# Fitting a helical minibinder to an acidic patch on thioredoxin

This site on thioredoxin from Massilia mixes acidic side chains and exposed loop backbone with tryptophan, leucine and isoleucine. A binder has to cover nonpolar surface without stripping water from polar groups that get no partner in return.

The target sequence: MNNILLDPWRDAAAIATSLNAPSAHLTLVIGATGWCETCRALKPVFDTLVAEHVGSNHTWLWLDLEDHAEFLGDFIPDSLPLLVCYKGSRLTHALVPSHLTPAALADLLAQSPRIEQDGLPDIRARLMAADWAT

The starting design, a 79-residue minibinder that meets the target with two helices: SEEKRRRRLRFFNVLKRRLEAAIREDDADDVQILMDIAEDAFAEWLRDGFYELARMVFEVIEDFNVRHARRFPRRPRRQ

Structure prediction before any mutation:
């Protein structure tokens, strides 16, 4: 149980297995640390939040527009970084966080659903299908 | 690495397709976003030694500036 932040290219089977649980929780960020300054600021905050939630029934991912382009297809968010959350099969959050601390992110994820991004592909279903990593 | 080059090439193809669609649909907000991304990708790919990819995205930027800039005036970047 050493790597709590999974990578779709490396960990496809483990991610699919983790998400197969009926109440599996998925939180991810879509970013671009190579050229997005706010994404670079959020990344260590996200890593801290993930580390604080070790051992939960919760899958955490960081998706990069360059590194995970094949997975994301033609999708580019309206703004970066985009925080996305699923509880089971239900999308609950899709928004750009305004406060970049672990506590603020945790509070945001605990709040009522906020979906502020149009055209988001069903990332959870794509991860569960496991046919994208070829 | 070759793997990183392939991932960047796929992203370039997505970016180009999305920009062409935004231009066709007269979506000025998307054009602004996608052109800002293109300029950032150019700078990073050049800095990182991916010269062919940098040239490819530079050509997209220059073609935009020649053919489309009058329809889509660029706003100052915010970061």

All structures and outcomes are computed, not measured, and each ranking reflects how a structure prediction model rates the interface. Every mutant is made from, and compared with, the working design, meaning the best one so far.

## 1. Trp45→Ser

Binder Trp45, on helix 2, hydrogen-bonds to target Glu66. What happens with serine in its place?

The mutant ranks worse. The model cannot place it reliably on the target, so its contacts are unknown. Serine may be too short to reach Glu66 or cover the surface nearby.

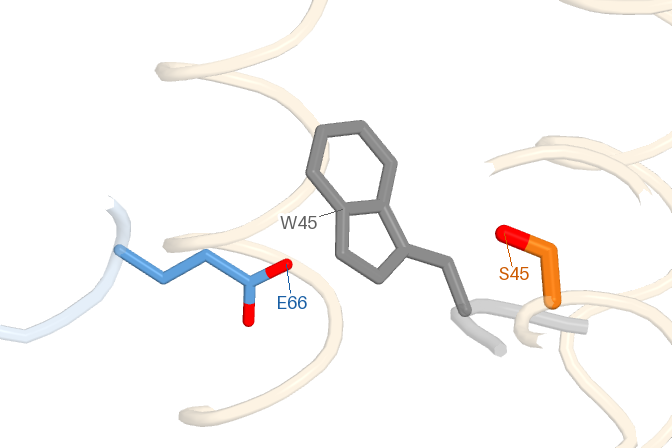
Trp45→Ser beside target Glu66, with the old side chain gray, the new one orange and the target blue. In every panel, a dashed line is a polar contact in that particular model; only those that persist from model to model count as bonds in the text.

## 2. Val14→Ser

Binder Val14, on helix 1, rests against target Gly73, Asp74 and Ile76. How does a small polar residue fare here?

The swap is predicted to be severely damaging, and no dependable binding geometry emerges. The starting interface may rely on valine's nonpolar contact to hold it against this loop.

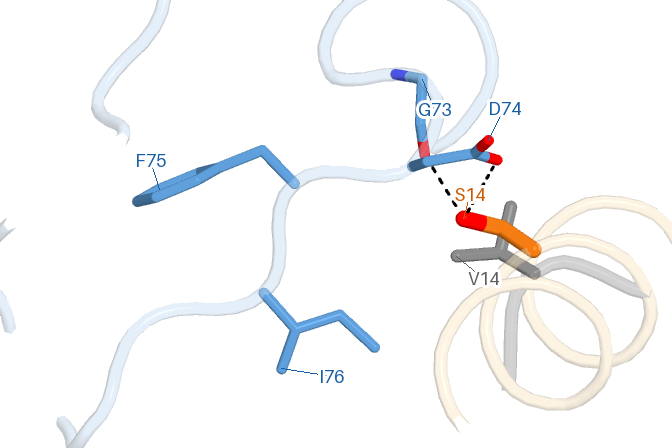
Val14→Ser with target Gly73, Asp74, Phe75 and Ile76.

## 3. Ala41→Ile

Binder Ala41, on helix 2, has no consistent contact with the target. What does the larger isoleucine do?

The predicted effect is strongly positive, and Ile41 joins the working design. It lies against target Trp35, while binder Phe11 leaves Trp35 and gains target Ile76. The branched hydrocarbon probably covers indole surface that alanine cannot reach, letting the phenylalanine settle elsewhere.

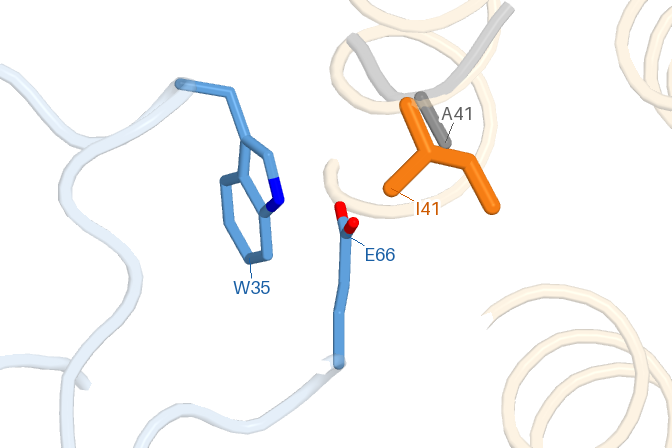
Ala41→Ile with target Trp35 and Glu66.

## 4. Arg18→His

Binder Arg18, on helix 1, hydrogen-bonds to the backbone of target Asp74 and touches Ile76. How does histidine compare?

It ranks worse. His18 keeps the hydrogen bond and touches both Asp74 and Ile76, but binder Phe11 loses target Ile76 and binder Glu44 loses target Trp35. The shorter, mostly neutral side chain may hold the loop only by shifting the rest of the binder.

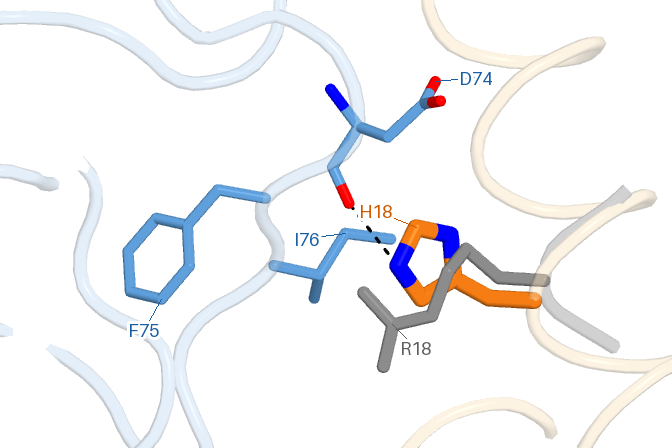
Arg18→His with target Asp74, Phe75 and Ile76.

## 5. Arg10→Val

Binder Arg10, on helix 1, lies against target Glu70 and forms a salt bridge with it. What follows from trading that charge for valine?

The swap is predicted to be advantageous, so the working design now carries Ala41→Ile + Arg10→Val. Val10 sits against target Ala69 and Glu70, and binder Lys4 gains a salt bridge to target Asp67. A compact nonpolar group may fit this helical stretch better than a flexible arginine, whose charge pairing competes with water.

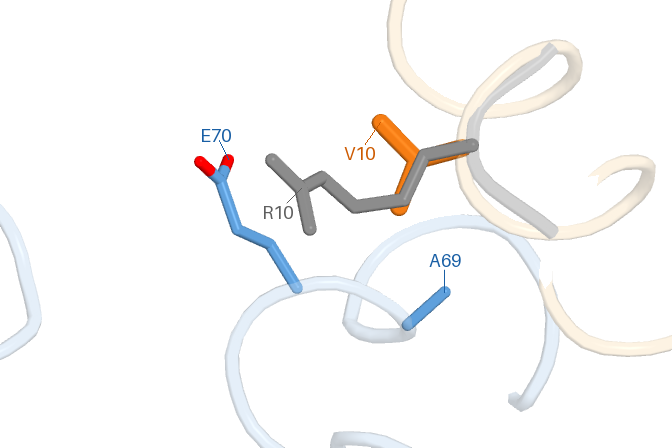
Arg10→Val with target Ala69 and Glu70.

## 6. Asp40→Leu

Binder Asp40, on helix 2, touches target Trp35. Does a nonpolar leucine change the ranking?

The mutant ranks about the same, and Asp40 stays. Leu40 touches the same tryptophan and finds no new partner, which suggests that hydrophobicity alone adds little here.

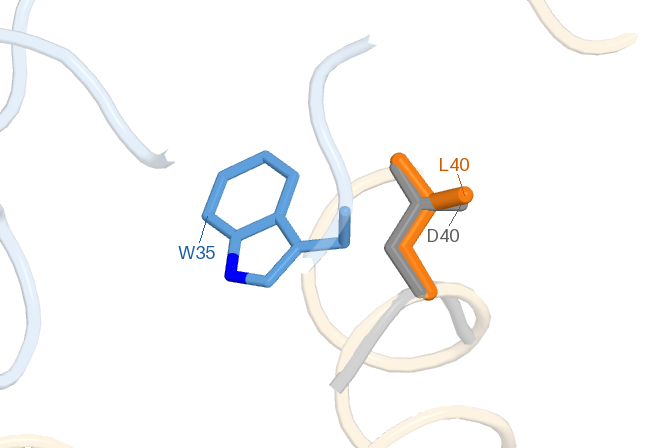
Asp40→Leu beside target Trp35.

## 7. Glu44→Leu

Binder Glu44, on helix 2, contacts target Gly34 and Trp35 and sits near the like charge of Glu66. What is the effect of leucine?

The predicted effect is neutral, so the swap is not kept. Leu44 preserves both contacts and removes the pairing of like charges. That repulsion may be weak, perhaps because water screens it.

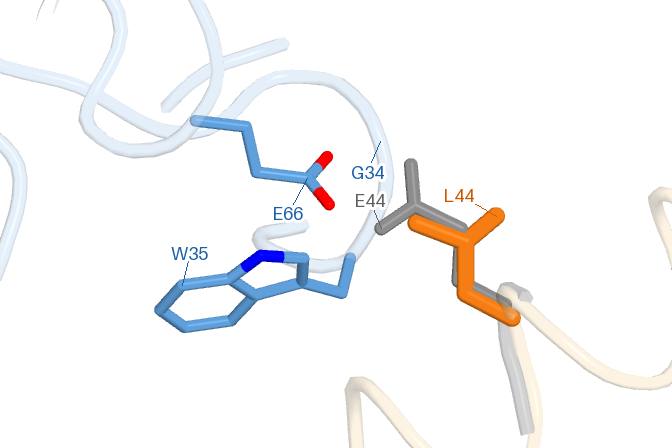
Glu44→Leu with target Gly34, Trp35 and Glu66.

## 8. Phe11→Asn

Binder Phe11, on helix 1, now lies among target Leu65, Glu66, Ala69 and Ile76. How does an amide fare in place of the ring?

This mutant ranks far worse, and the model finds no trustworthy arrangement for the complex. The ring probably ties several nonpolar surfaces together, which the smaller, polar asparagine cannot do.

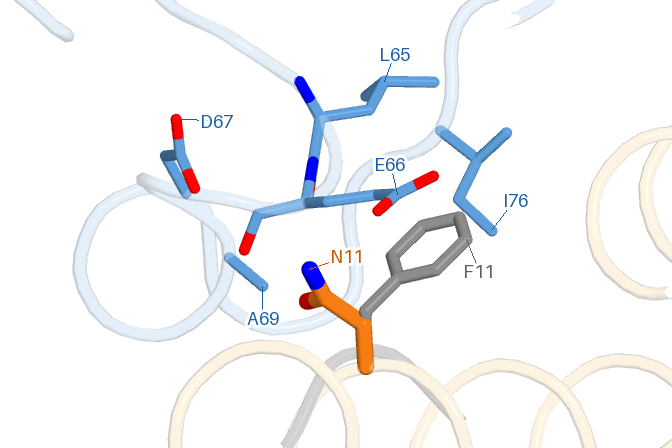
Phe11→Asn, overlaid on the working design's pose, with target Leu65, Glu66, Asp67, Ala69 and Ile76.

## 9. Val14→Glu

Binder Val14 still meets target Gly73, Asp74 and Ile76. What does glutamate do there?

The predicted effect is negative. Glu14 touches Gly73 and Asp74 but not Ile76, and binder Arg17 loses its salt bridge to Asp74. A likely cause is the added carboxylate beside an already acidic loop.

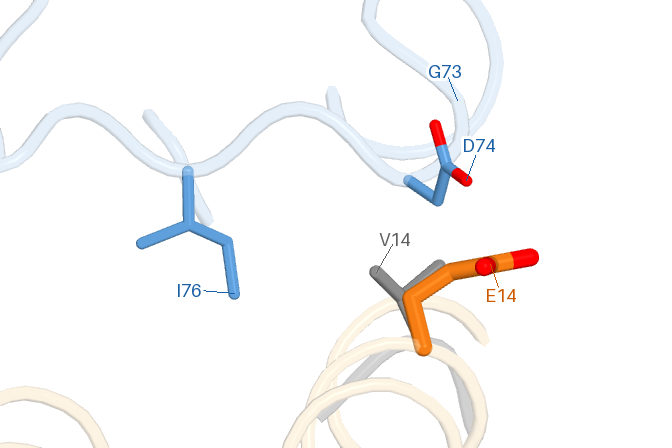
Val14→Glu with target Gly73, Asp74 and Ile76.

## 10. Lys4→Asn

Binder Lys4, early in helix 1, forms a salt bridge with target Asp67. What if it becomes an uncharged asparagine?

The swap is predicted to be tolerated, though it is not carried forward. Asn4 makes no lasting contact with the target, so the bridge appears to contribute little.

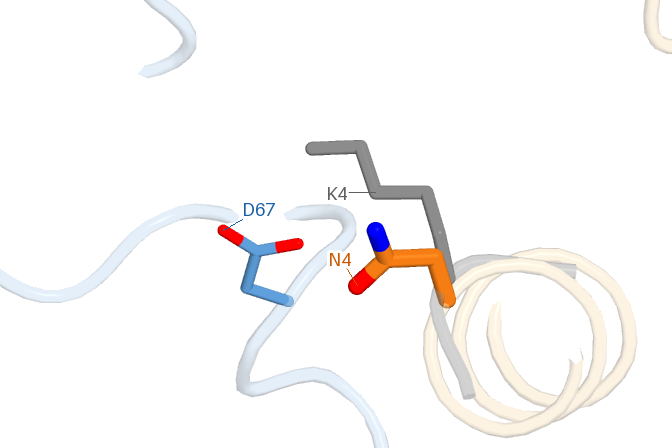
Lys4→Asn beside target Asp67.

## 11. Val14→Ala

Alanine trims two methyl groups from binder Val14, where it meets target Gly73, Asp74 and Ile76. How does the mutant rank?

It comes out about level, and valine stays. Ala14 touches only Asp74, and the binder's Lys4 bridge is lost. However, binder Leu15 now reaches target Ile76, and binder Arg18 hydrogen-bonds to that residue's backbone, so neighbors may compensate.

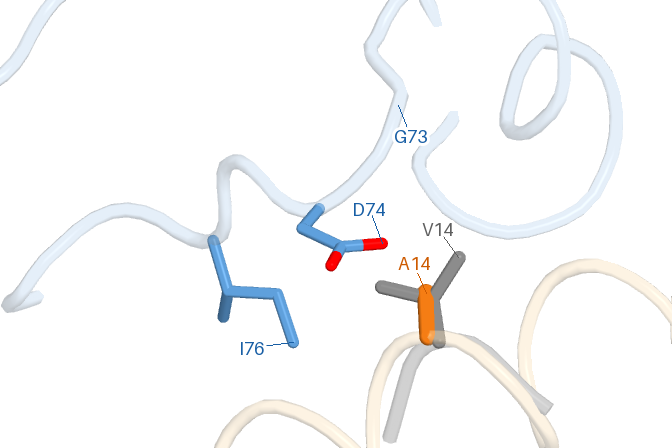
Val14→Ala with target Gly73, Asp74 and Ile76.

## 12. Glu44→Pro

Binder Glu44 leans on target Gly34 and Trp35. What comes of putting proline at this point in helix 2?

The ranking hardly moves, and the working design is unchanged. Pro44 only grazes those two residues, while binder Arg8 replaces Lys4 in bridging to target Asp67. Proline usually strains a helix, and the contacts do not explain why it costs so little here.

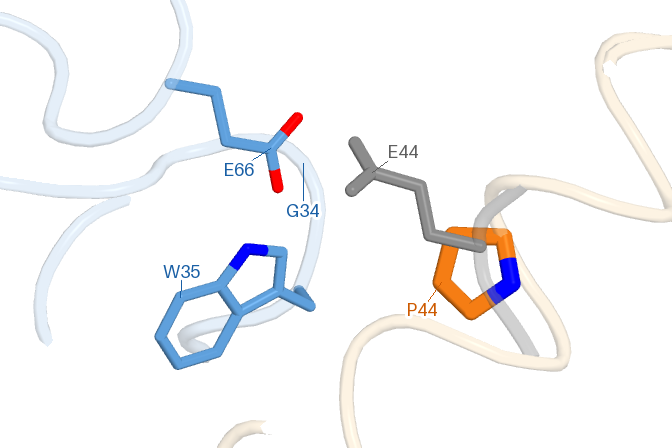
Glu44→Pro with target Gly34, Trp35 and Glu66.

## 13. Val14→Ser

Binder Val14 contacts target Gly73, Asp74 and Ile76, as it does in the starting design. What does serine do with Ile41 and Val10 present?

This time it is predicted to be tolerated, although it is not adopted. Ser14 touches Asp74 and hydrogen-bonds to it and to the Gly73 backbone. Binder Arg18 gains a hydrogen bond to the target's Ile76 backbone, and the Lys4 bridge is lost. The two retained swaps probably make the interface less dependent on valine, though neither can be credited alone.

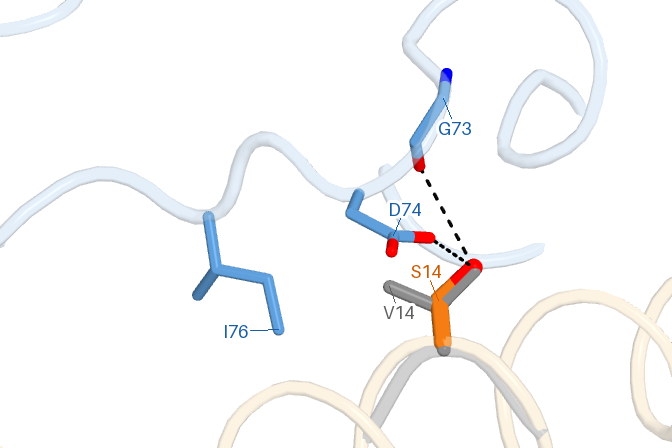
Val14→Ser with target Gly73, Asp74 and Ile76.

## 14. Trp45→Tyr

Binder Trp45 now both rests on target Glu66 and hydrogen-bonds to it. How does tyrosine compare?

The predicted effect is neutral, and tryptophan remains. Tyr45 makes both interactions. Set beside the serine result, this suggests that the position suits a large ring bearing a hydrogen-bond donor.

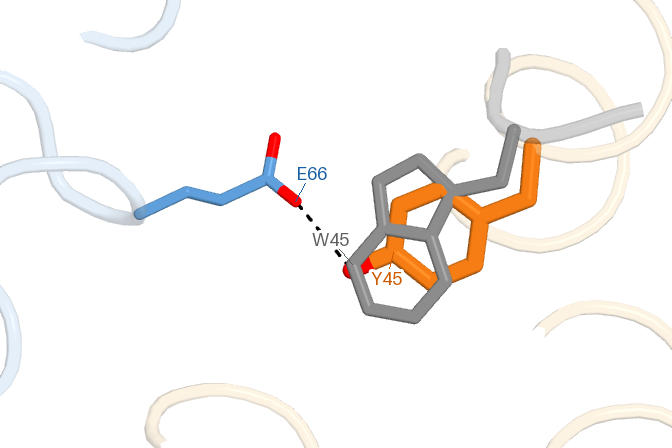
Trp45→Tyr beside target Glu66.

## 15. Arg18→Gln

Binder Arg18 lies against target Asp74 and hydrogen-bonds to its backbone. What happens with glutamine, a neutral donor?

The swap is predicted to be highly damaging, leaving no reliable placement of the binder. Since histidine also falls short, arginine's reach, its positive charge or both probably matter at this acidic loop.

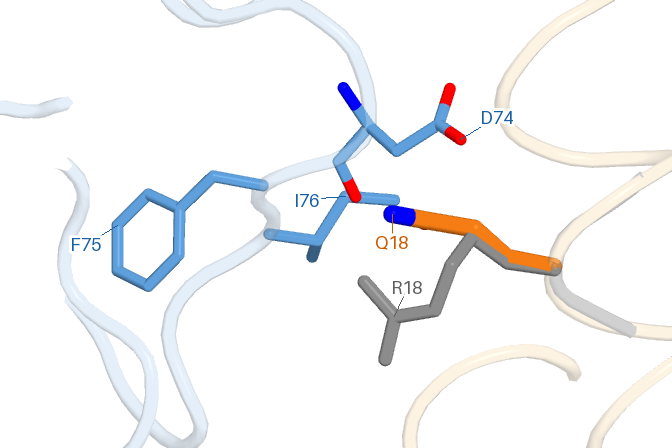
Arg18→Gln, overlaid on the working design's pose, with target Asp74, Phe75 and Ile76.

## 16. Arg17→His

Binder Arg17, on helix 1, forms a salt bridge with target Asp74. What is the effect of histidine here?

The mutant ranks about the same and is set aside. His17 only brushes Asp74, so this bridge seems dispensable.

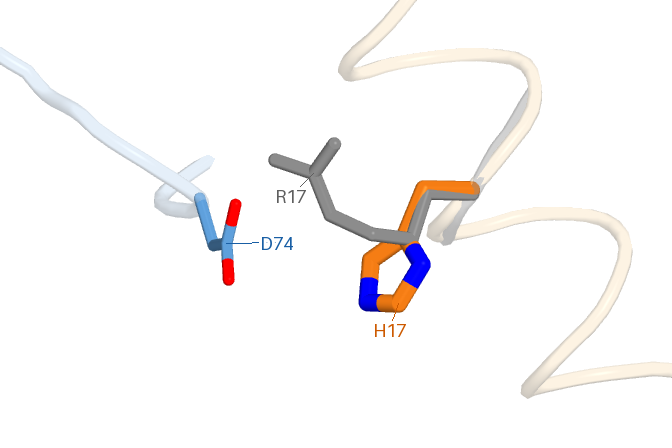
Arg17→His beside target Asp74.

## 17. Val10→Tyr

Binder Val10 sits against target Ala69 and Glu70. How does a much larger tyrosine fare?

Tyrosine is predicted to be tolerated, but valine stays. Tyr10 touches the same two residues, suggesting that covering them matters more than side-chain size.

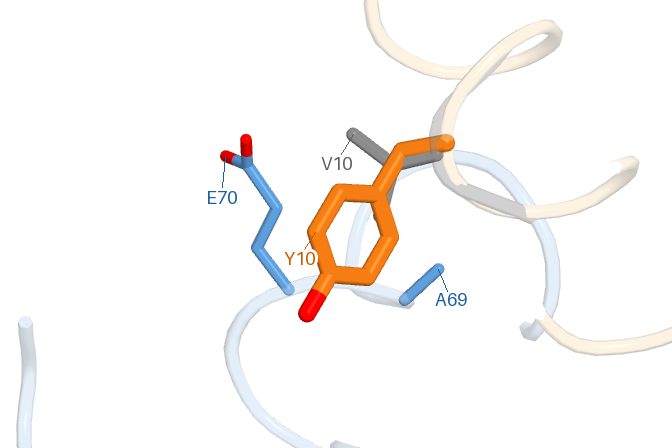
Val10→Tyr with target Ala69 and Glu70.

## 18. Asp40→Phe

Binder Asp40 lies against target Trp35. What does an aromatic ring do in its place?

The predicted effect is neutral, and the swap is not kept. Phe40 contacts Trp35, as aspartate and leucine do, so this position seems fairly indifferent to chemistry.

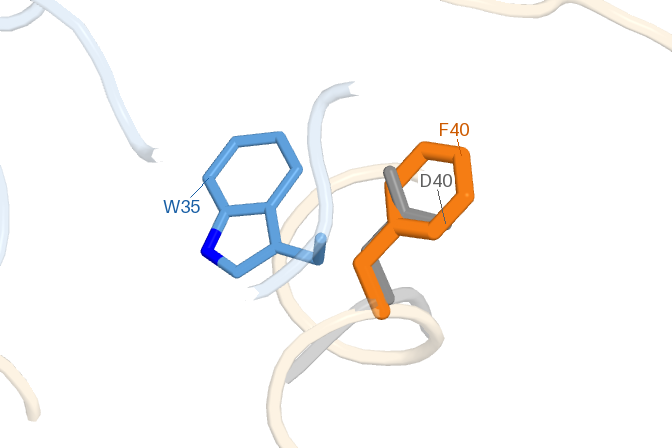
Asp40→Phe beside target Trp35.

## What this target wants from a binder

The best design overall carries Arg10→Val + Ala41→Ile. It ranks far better than the start, and its interface is predicted with confidence.

Its sequence: SEEKRRRRLVFFNVLKRRLEAAIREDDADDVQILMDIAEDIFAEWLRDGFYELARMVFEVIEDFNVRHARRFPRRPRRQ

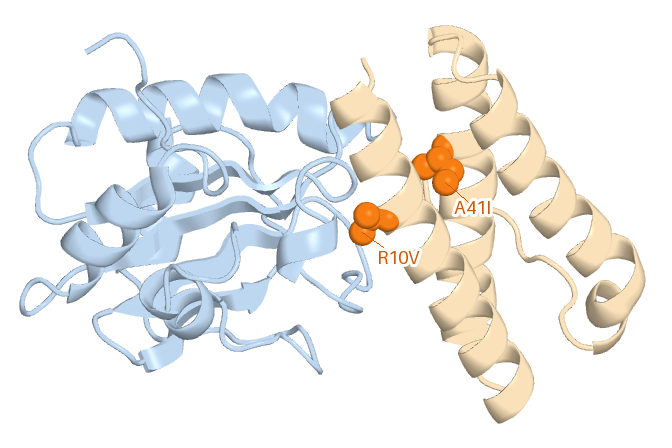
The whole final complex, with the target pale blue, the binder pale orange and the side chains from Arg10→Val + Ala41→Ile as orange spheres.

The predictions favor a nonpolar center, with binder Phe11 against target Leu65, Ala69 and Ile76, and a bulky aliphatic residue at binder position 41 against target Trp35. Around it, they favor arginine at binder position 18 for the target's Asp74 backbone, tryptophan or tyrosine at 45 for Glu66, and valine or tyrosine at 10 to cover Ala69 and Glu70. Binder position 14 suits a small uncharged residue. Valine is the safest choice, since serine is tolerated only in the improved design.

The binder swaps that the predictions disfavor are a small polar residue at 11 or 45, glutamate at 14, and histidine or glutamine at 18. Positions 40 and 44 accept every replacement tried, and the salt bridges from Lys4 and Arg17 can each be given up. Although the site is acidic, its predicted binding appears to depend more on well-placed packing and a few polar anchors than on pairing every charge.